# Fitting a minibinder to a cytochrome c surface

A protein surface that mixes polar and greasy groups poses two chemical problems at once: a binder must cover the hydrocarbon without stranding the groups that need hydrogen bonds. The site studied here, on a mono/diheme cytochrome c family protein from Paracandidimonas soli, was such a mixture, spread over helices and loops. Every structure and every effect on binding below came from computer prediction, and none was measured.

Target sequence: MSTPVFRIAIAITAGLLVWAAGYRFFPALESNTALGEQSIPAYANTSVPDAQRAQLIDGRALYAGACQSCHQPSGQGLGKVFPPLDGTDWVTGDARRLALVVLQGMTGAVTVDGQVYTSVMPGFKSQFSDEETTAVLNYIRSAWSNAAPPVSSDLVRRARDEVSDRIDPWRGEQELHGFLQALPGSGQENTP

Starting minibinder, 85 residues: SLKRKIIKLLADNLFVNPDYDKYSKKMSKKQREKILKLYREALEEMTLEELLKFGVKNYEPLEEENPKFKKLYEYLKKAYEKIKK

Co-folded model of the target and the binder:
């Protein structure tokens, strides 16, 4: 009989219980082994069906709590004070550049859609985890008229490592671009 | 005046985030006050038509998330359509 009958079959009585065991099957795929004893609420380990109940996780909530007051709900920015995020290469273009801006912040001149902005944008390196940063980046890259591919938390982690010793925000877009060009394997290393 | 009323409505709602409150605390009170000052100043430089268009565009994406934002959006939209006549 190819249908293996596992002892876990019973655990569903209420259907909401914890998955107790470490079965390969479990989870193998989905399950998570870090349940720990203290256990946690036993949500069914498959508990959160992704699509429906996951809702819109966090990236939108993070935007609303940390970004929206400046960049606005529509991503249009505010006059000459805060740049737009909707429809700009800064958001839909190079994802590593975007991560570096969000993590470290920006002060000094940046040009967005032909307009120069000099307001200070705080960095979120100390306030957001890699997963939180990834979530907010993926929100803005696909919000409004944007349709950029999602980025991974690995990209964010690497960007964080690149600025781990840095204290100050980027001093304008020129400093950031110079930083990007100075990385190993960039053309900067060929300059005499 | 109507412009002043609209500016107050927009400013009073700038940091309203009832469904995501746990994340709004990542910004200090001093930072929020500075942002609010800049926000009011930018709005005061707009004409009434520009101000209403700004509000409509910003609250349209929020209207389905919260009944308060839906009411705000409808108010702004009605006011905008009235002055466009």
């Amino acid at each position: 009989m190819s249908t293996p009958v596992f002892r876990i079959a019973i655990a569903i009585t209420a259907g909401l219980l914890v998955w107790a065991a470490g079965y390969r099957f479990f989870p193998a795929l989905e399950s998570n082994t870090a349940l720990g004893e203290q256990s946690i609420p036993a949500y069914a380990n498959t508990s959160v069906p992704d699509a429906q109940r996951a809702q819109l996780i966090d990236g939108r909530a993070l935007y609303a709590g940390a970004c929206q007051s400046c960049h606005q709900p529509s991503g249009q920015g505010l006059g000459k004070v805060f740049p737009p995020l909707d429809g700009t290469d800064w958001v839909t273009g190079d994802a590593r550049r975007l991560a570096l801006v969000v993590l470290q912040g920006m002060t000094g001149a940046v040009t967005v859609d032909g307009q120069v902005y000099t307001s200070v944008m705080p960095g979120f390196k100390s306030q957001f985890s890699d997963e939180e940063t990834t979530a907010v980046l993926n929100y803005i890259r696909s919000a409004w008229s944007n349709a950029a591919p999602p980025v991974s938390s690995d990209l964010v982690r690497r960007a964080r490592d690149e600025v781990s010793d840095r204290i100050d925000p980027w001093r304008g877009e020129q400093e950031l671009h110079g930083f990007l060009q100075a990385l190993p394997g960039s053309g900067q290393e060929n300059t005499p | 005046s109507l412009k002043r009323k609209i500016i107050k409505l927009l400013a009073d709602n700038l940091f309203v985030n009832p469904d995501y409150d746990k994340y709004s605390k990542k910004m200090s009170k001093k930072q929020r006050e500075k942002i609010l000052k800049l926000y009011r100043e930018a709005l005061e430089e707009m004409t009434l038509e520009e101000l209403l268009k700004f509000g409509v565009k910003n609250y349209e994406p929020l209207e389905e998330e919260n009944p308060k934002f839906k009411k705000l959006y409808e108010y702004l939209k009605k006011a905008y359509e009235k002055i466009k006549k």

In the starting model, the binder's first helix and the following loop lay against a helical stretch of the target that included A61, A64 and S69. Its second helix met the target's C70, L78 and V81, while its third ran along the target loop from Q72 to Q76. All mutations were made in the binder, and each mutant was compared with the baseline, the best design up to that point.

## The target surface from S69 to F82

The mutation L to N at position 14 increased predicted affinity. Leucine, in the binder's first helix, had simply rested against the target's S69. Asparagine kept that contact and added hydrogen bonds to the backbone of S69 and to the target's Q72, so its amide probably suited this polar spot better than a hydrocarbon did. The binder also shifted, bringing its D19, Y20 and I35 against the target's A61, G65 and F82, respectively. This mutant became the baseline.

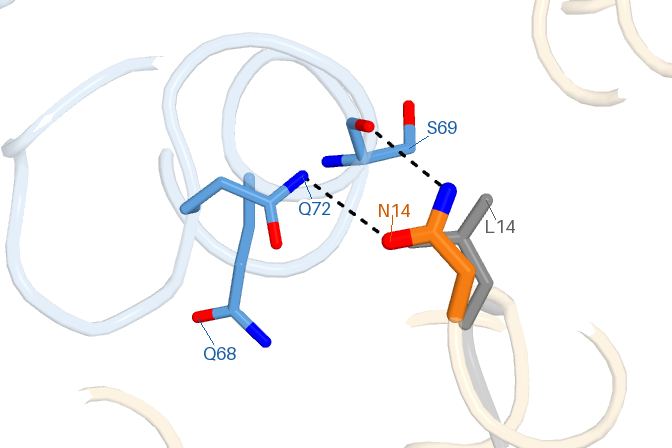
L to N at position 14 near Q68, S69 and Q72, with the old side chain in gray, the new one in orange and target residues in blue. Each close-up shows one of several predicted models, with close polar atoms joined by dashes; the text goes by what most predictions agree on, which may be fewer bonds.

Changing L to H at position 38 was predicted to be harmful. From the second helix, leucine had covered the target's V81 and F82, whereas histidine only grazed F82. The more polar ring was presumably a poor match for these greasy side chains. New hydrogen bonds from the binder's N58 to the target's Q72 and Q76 did not compensate, and the baseline stood.

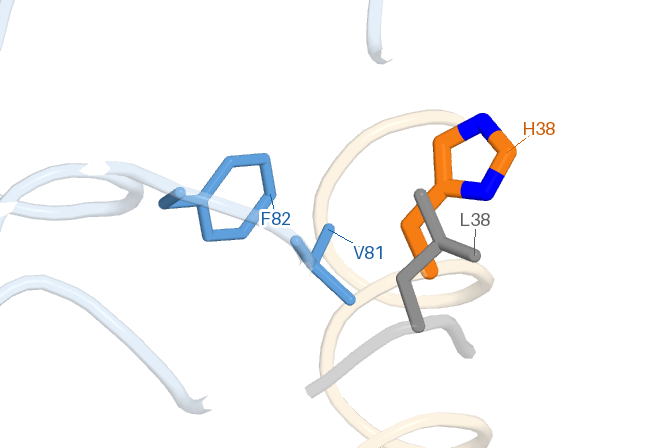
L to H at position 38, with the target's V81 and F82.

A mutant combining K to Q at position 57 with N to W at position 58 was a far poorer predicted binder. In the baseline's third helix, K57 had touched the target's S74 and hydrogen-bonded to Q76. The binder's N58 had lain against the target's Q72 and P73 and hydrogen-bonded to S74, including its backbone. The mutant could not be placed on the target with confidence. Tryptophan was unlikely to reproduce the bonds of a compact amide, but the two mutations could not be judged separately.

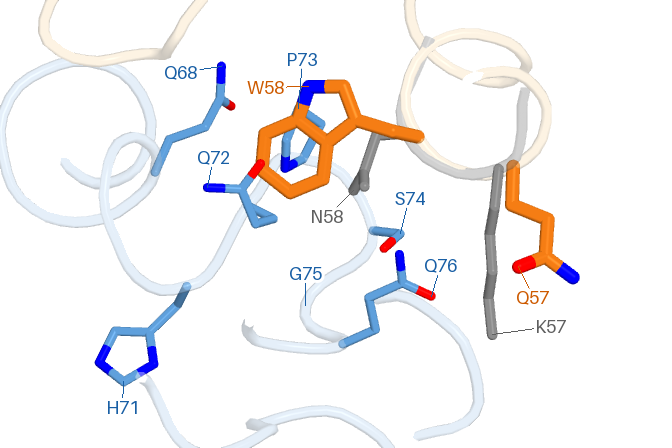
N to W at position 58 and K to Q at position 57, laid onto the baseline pose near the target's Q72, P73, S74 and Q76.

Predicted affinity decreased with F to Y at position 54 and E to G at position 65. Tyrosine retained phenylalanine's contacts with the target's Q72 and L78 and added hydrogen bonds to Q72 and Q76. Glycine, however, gave up the glutamate's salt bridge to the target's R60, and the binder's I35 and L62 lost contact with the target's F82 and P73. These losses, or glycine's tendency to loosen a helix, may have outweighed the new bonds.

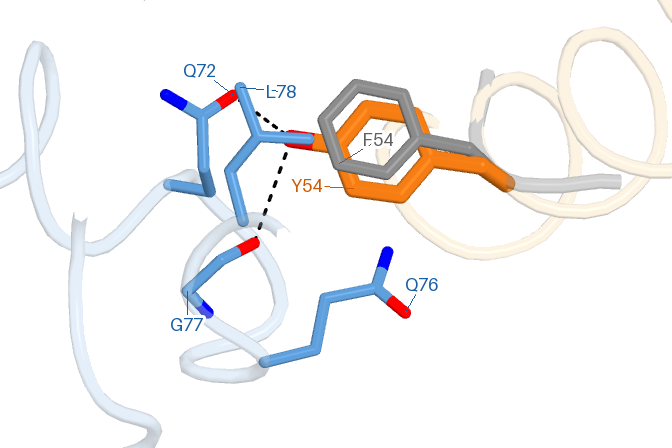
F to Y at position 54, with the old binder laid onto the new pose beside the target's Q72, Q76, G77 and L78.

Together, S to A at position 24 and I to E at position 35 were predicted to diminish binding greatly. The loop serine had made no lasting contact, and alanine merely brushed the target's G65. Isoleucine had touched both C70 and F82 of the target, but glutamate kept only C70. A charge beside this nonpolar patch was the likelier cause, although it was not tested alone.

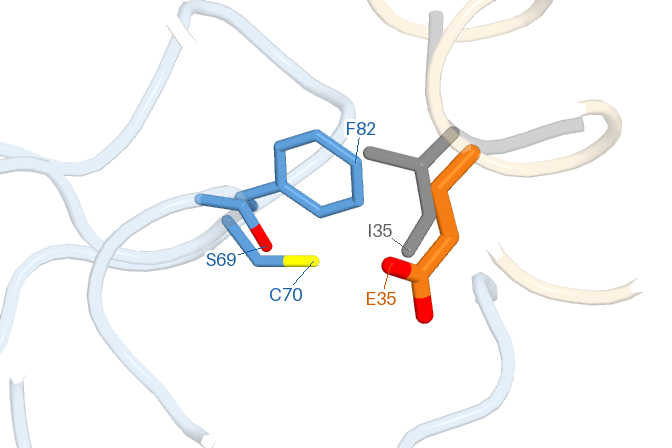
I to E at position 35, with the target's S69, C70 and F82.

The mutant with K to A at position 26 and L to F at position 38 scored below the baseline. The loop lysine had hydrogen-bonded to the backbone of the target's Q127; alanine could not, and settled against the target's F124. Phenylalanine kept leucine's contact with the target's V81 but lost F82. Either the missing bond or the different shape at position 38 could have been responsible.

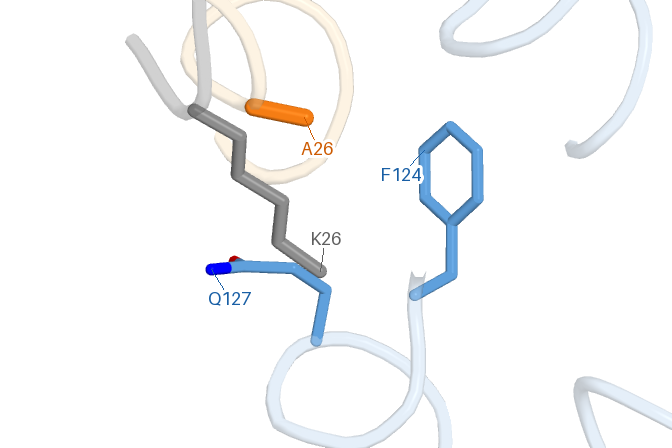
K to A at position 26, with the old binder laid onto the new pose near the target's F124 and Q127.

On its own, N to L at position 58 sharply decreased predicted affinity. No reliable placement of the binder was found. Leucine is close to asparagine in size but cannot hydrogen-bond through its side chain, which suggested that the bonds to the target's S74 helped anchor the binder. Their loss would also have accounted for the earlier tryptophan mutant.

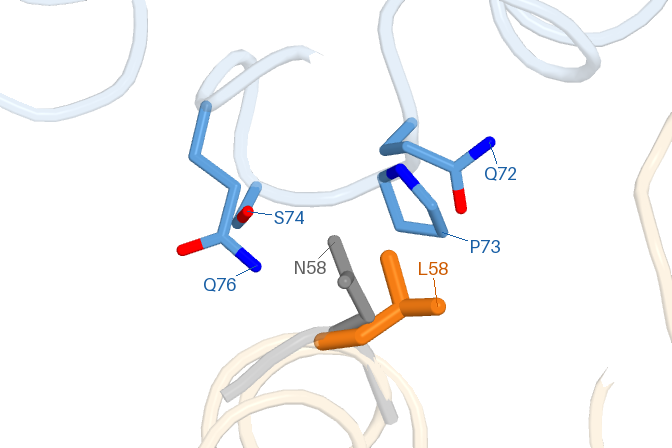
N to L at position 58, laid onto the baseline pose beside the target's Q72, P73, S74 and Q76.

## The binder's loop and the target helix around A61

Introducing N to F at position 14 and N to Y at position 17 was predicted to be very harmful. Phenylalanine spread over the target's S69, C70 and F82 but forfeited the hydrogen bonds to S69 and Q72. At position 17, faint contacts with the target's A64 and Q68 gave way to an equally faint one with S69. The binder shifted, gaining some contacts but losing others, including K26's bond to the target's Q127. Although tyrosine may have contributed, the result agreed with a preference for an amide at position 14.

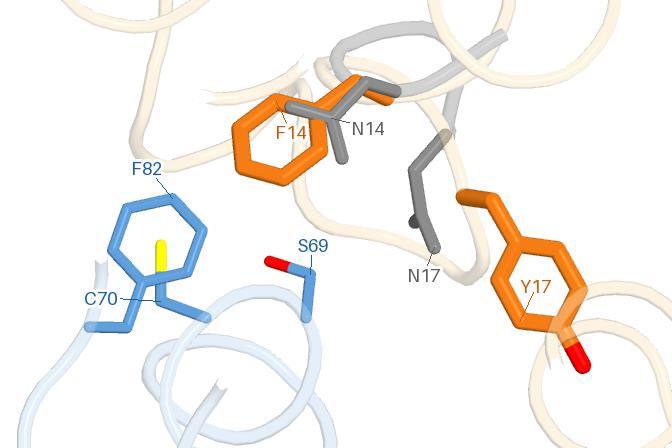
N to F at position 14 and N to Y at position 17, with the old binder laid onto the new pose near the target's S69, C70 and F82.

Pairing D to T at position 19 with L to F at position 43 gave a much poorer predicted binder. The loop aspartate had rested on the target's A61, and the leucine had only skimmed the target's L78. The mutant's position on the target was uncertain, and these modest contacts did not explain so large an effect.

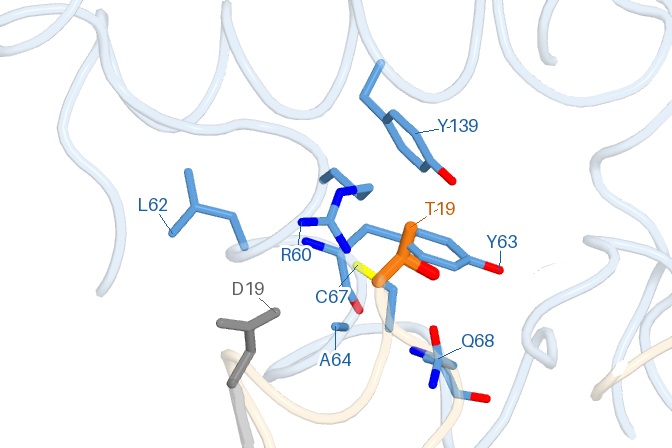
D to T at position 19, laid onto the baseline pose near target residues including R60, L62, A64 and Q68.

Predicted affinity also fell steeply with D to R at position 19 and E to L at position 65. Arginine lost the contact with the target's A61. Leucine still touched the target's R60 but could not form a salt bridge. Replacing two acidic residues, one with a positive charge, plausibly made the binder less suited to a surface bearing R60.

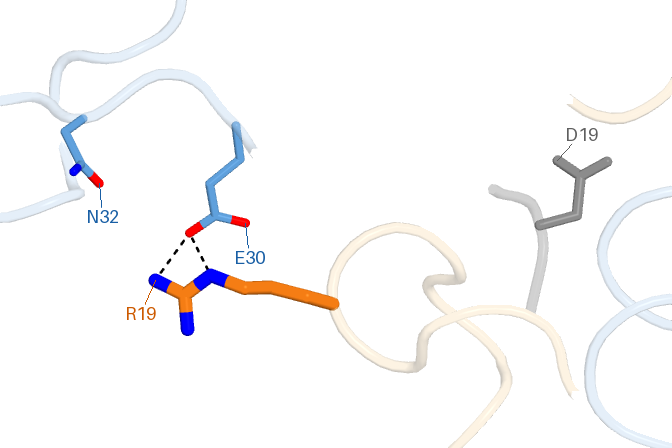
D to R at position 19, with the old binder laid onto the new pose and the target's E30 and N32 drawn.

## The binder's helices and the target loop from Q72 to F82

The combination of A to S at position 11 and P to I at position 61 was predicted to boost binding. Neither residue at position 11 made lasting contact with the target. Proline had hardly reached the target's P73, whereas isoleucine lay against both P73 and S74. Better coverage, and perhaps the removal of a proline from the third helix, offered the simplest explanation, though neither mutation was isolated. As the binder shifted, its Y39 took over contact with the target's F82 from I35. Both mutations entered the new baseline.

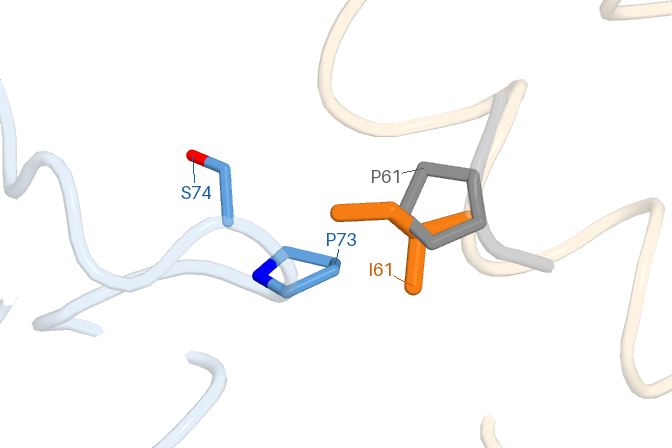
P to I at position 61, with the old binder laid onto the new pose beside the target's P73 and S74.

A mutant carrying F to L at position 54 and L to E at position 62 scored far below this baseline. Phenylalanine had covered the target's Q72 and L78, which the smaller leucine only grazed. Glutamate still met the target's P73, but set a charge against its nonpolar ring. Both changes could have weakened the fit.

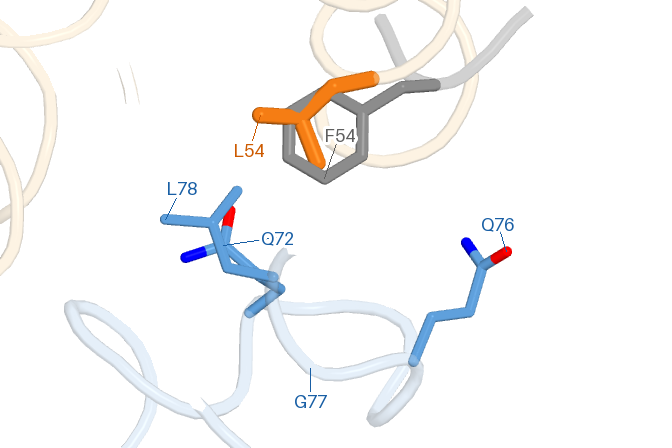
F to L at position 54, with the target's Q72, Q76, G77 and L78.

The single mutation I to L at position 35 was predicted to diminish binding. Leucine kept isoleucine's contact with the target's C70 and even added F82, so the contacts did not explain the result. The binder shifted, hinting that side-chain branching mattered here.

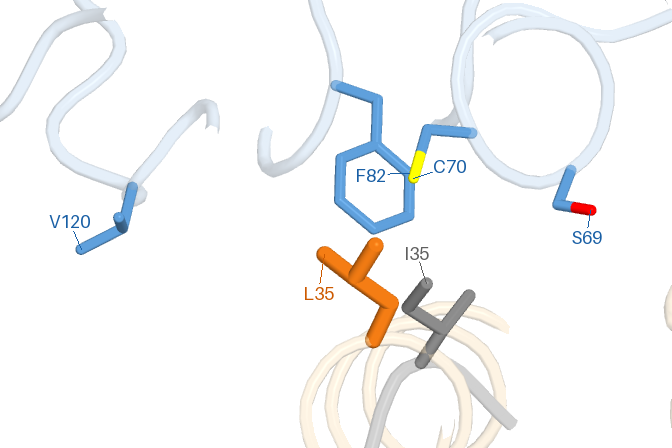
I to L at position 35, with the target's S69, C70, F82 and V120.

With K to S at position 22 and Y to S at position 39, predicted affinity decreased greatly. Position 22 held no persistent contact in either form. Tyrosine had spanned the target's L78 and F82, which serine could scarcely reach, and the binder's N14 also came away from the target's S69. Losing the large ring was probably the main cause.

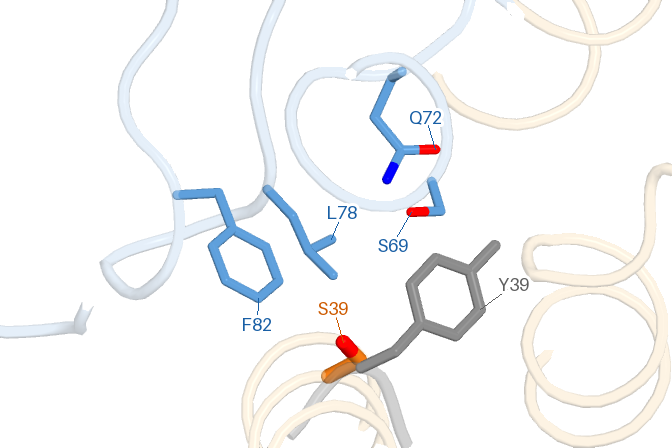
Y to S at position 39, with the target's S69, Q72, L78 and F82.

The mutations I to L at position 7 and E to K at position 81 were together predicted to be very harmful. Neither position, in the first and fourth helices, made stable contact with the target before or after. Yet the binder moved: its N14 and F15 left the target's S69, and F15 met Q68, Q72 and P73 instead. The effect was presumably indirect, through the binder's own packing or charge.

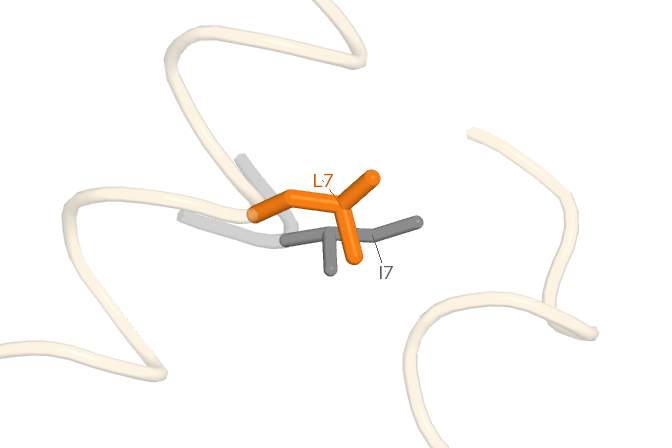
I to L at position 7, with no target residue close enough to be drawn.

## The complete interface

The best design carried A to S at position 11, L to N at position 14 and P to I at position 61. It was a far better predicted binder than the starting design, and its interface was modelled with confidence. In that model, the binder's K25, rather than K26, hydrogen-bonded to the backbone of the target's Q127, and also formed a salt bridge with E132.

Final sequence: SLKRKIIKLLSDNNFVNPDYDKYSKKMSKKQREKILKLYREALEEMTLEELLKFGVKNYEILEEENPKFKKLYEYLKKAYEKIKK

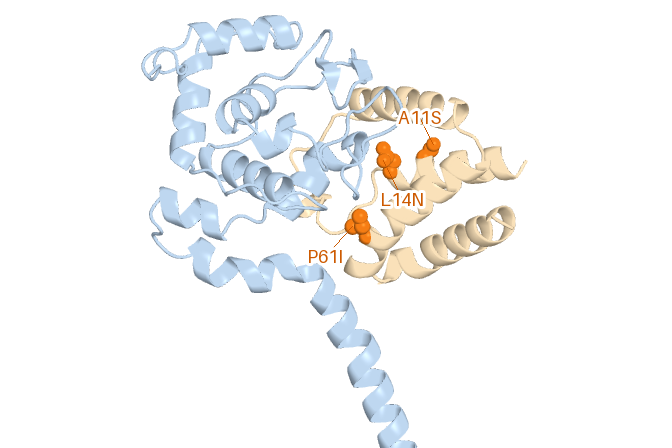
The whole final complex, with the target in pale blue, the binder in pale orange and side chains that differ from the start as orange spheres.

The predictions favored a binder with two compact amides: N14 for the target's S69 and Q72, and N58 for its S74. They favored branched hydrocarbon at position 35 against the target's C70 and at position 38 against V81, specifically isoleucine and leucine. Evidence from paired mutations, and therefore less certain, supported aromatic rings at positions 39 and 54 over the target's L78, nonpolar residues at 61 and 62 over P73, and an acid at 65 facing R60, along with keeping D19. The changes to avoid were replacing the amides with hydrophobic groups, placing polar or charged groups on the greasy patches, shrinking the aromatic rings, and assuming that residues outside the interface could be altered freely.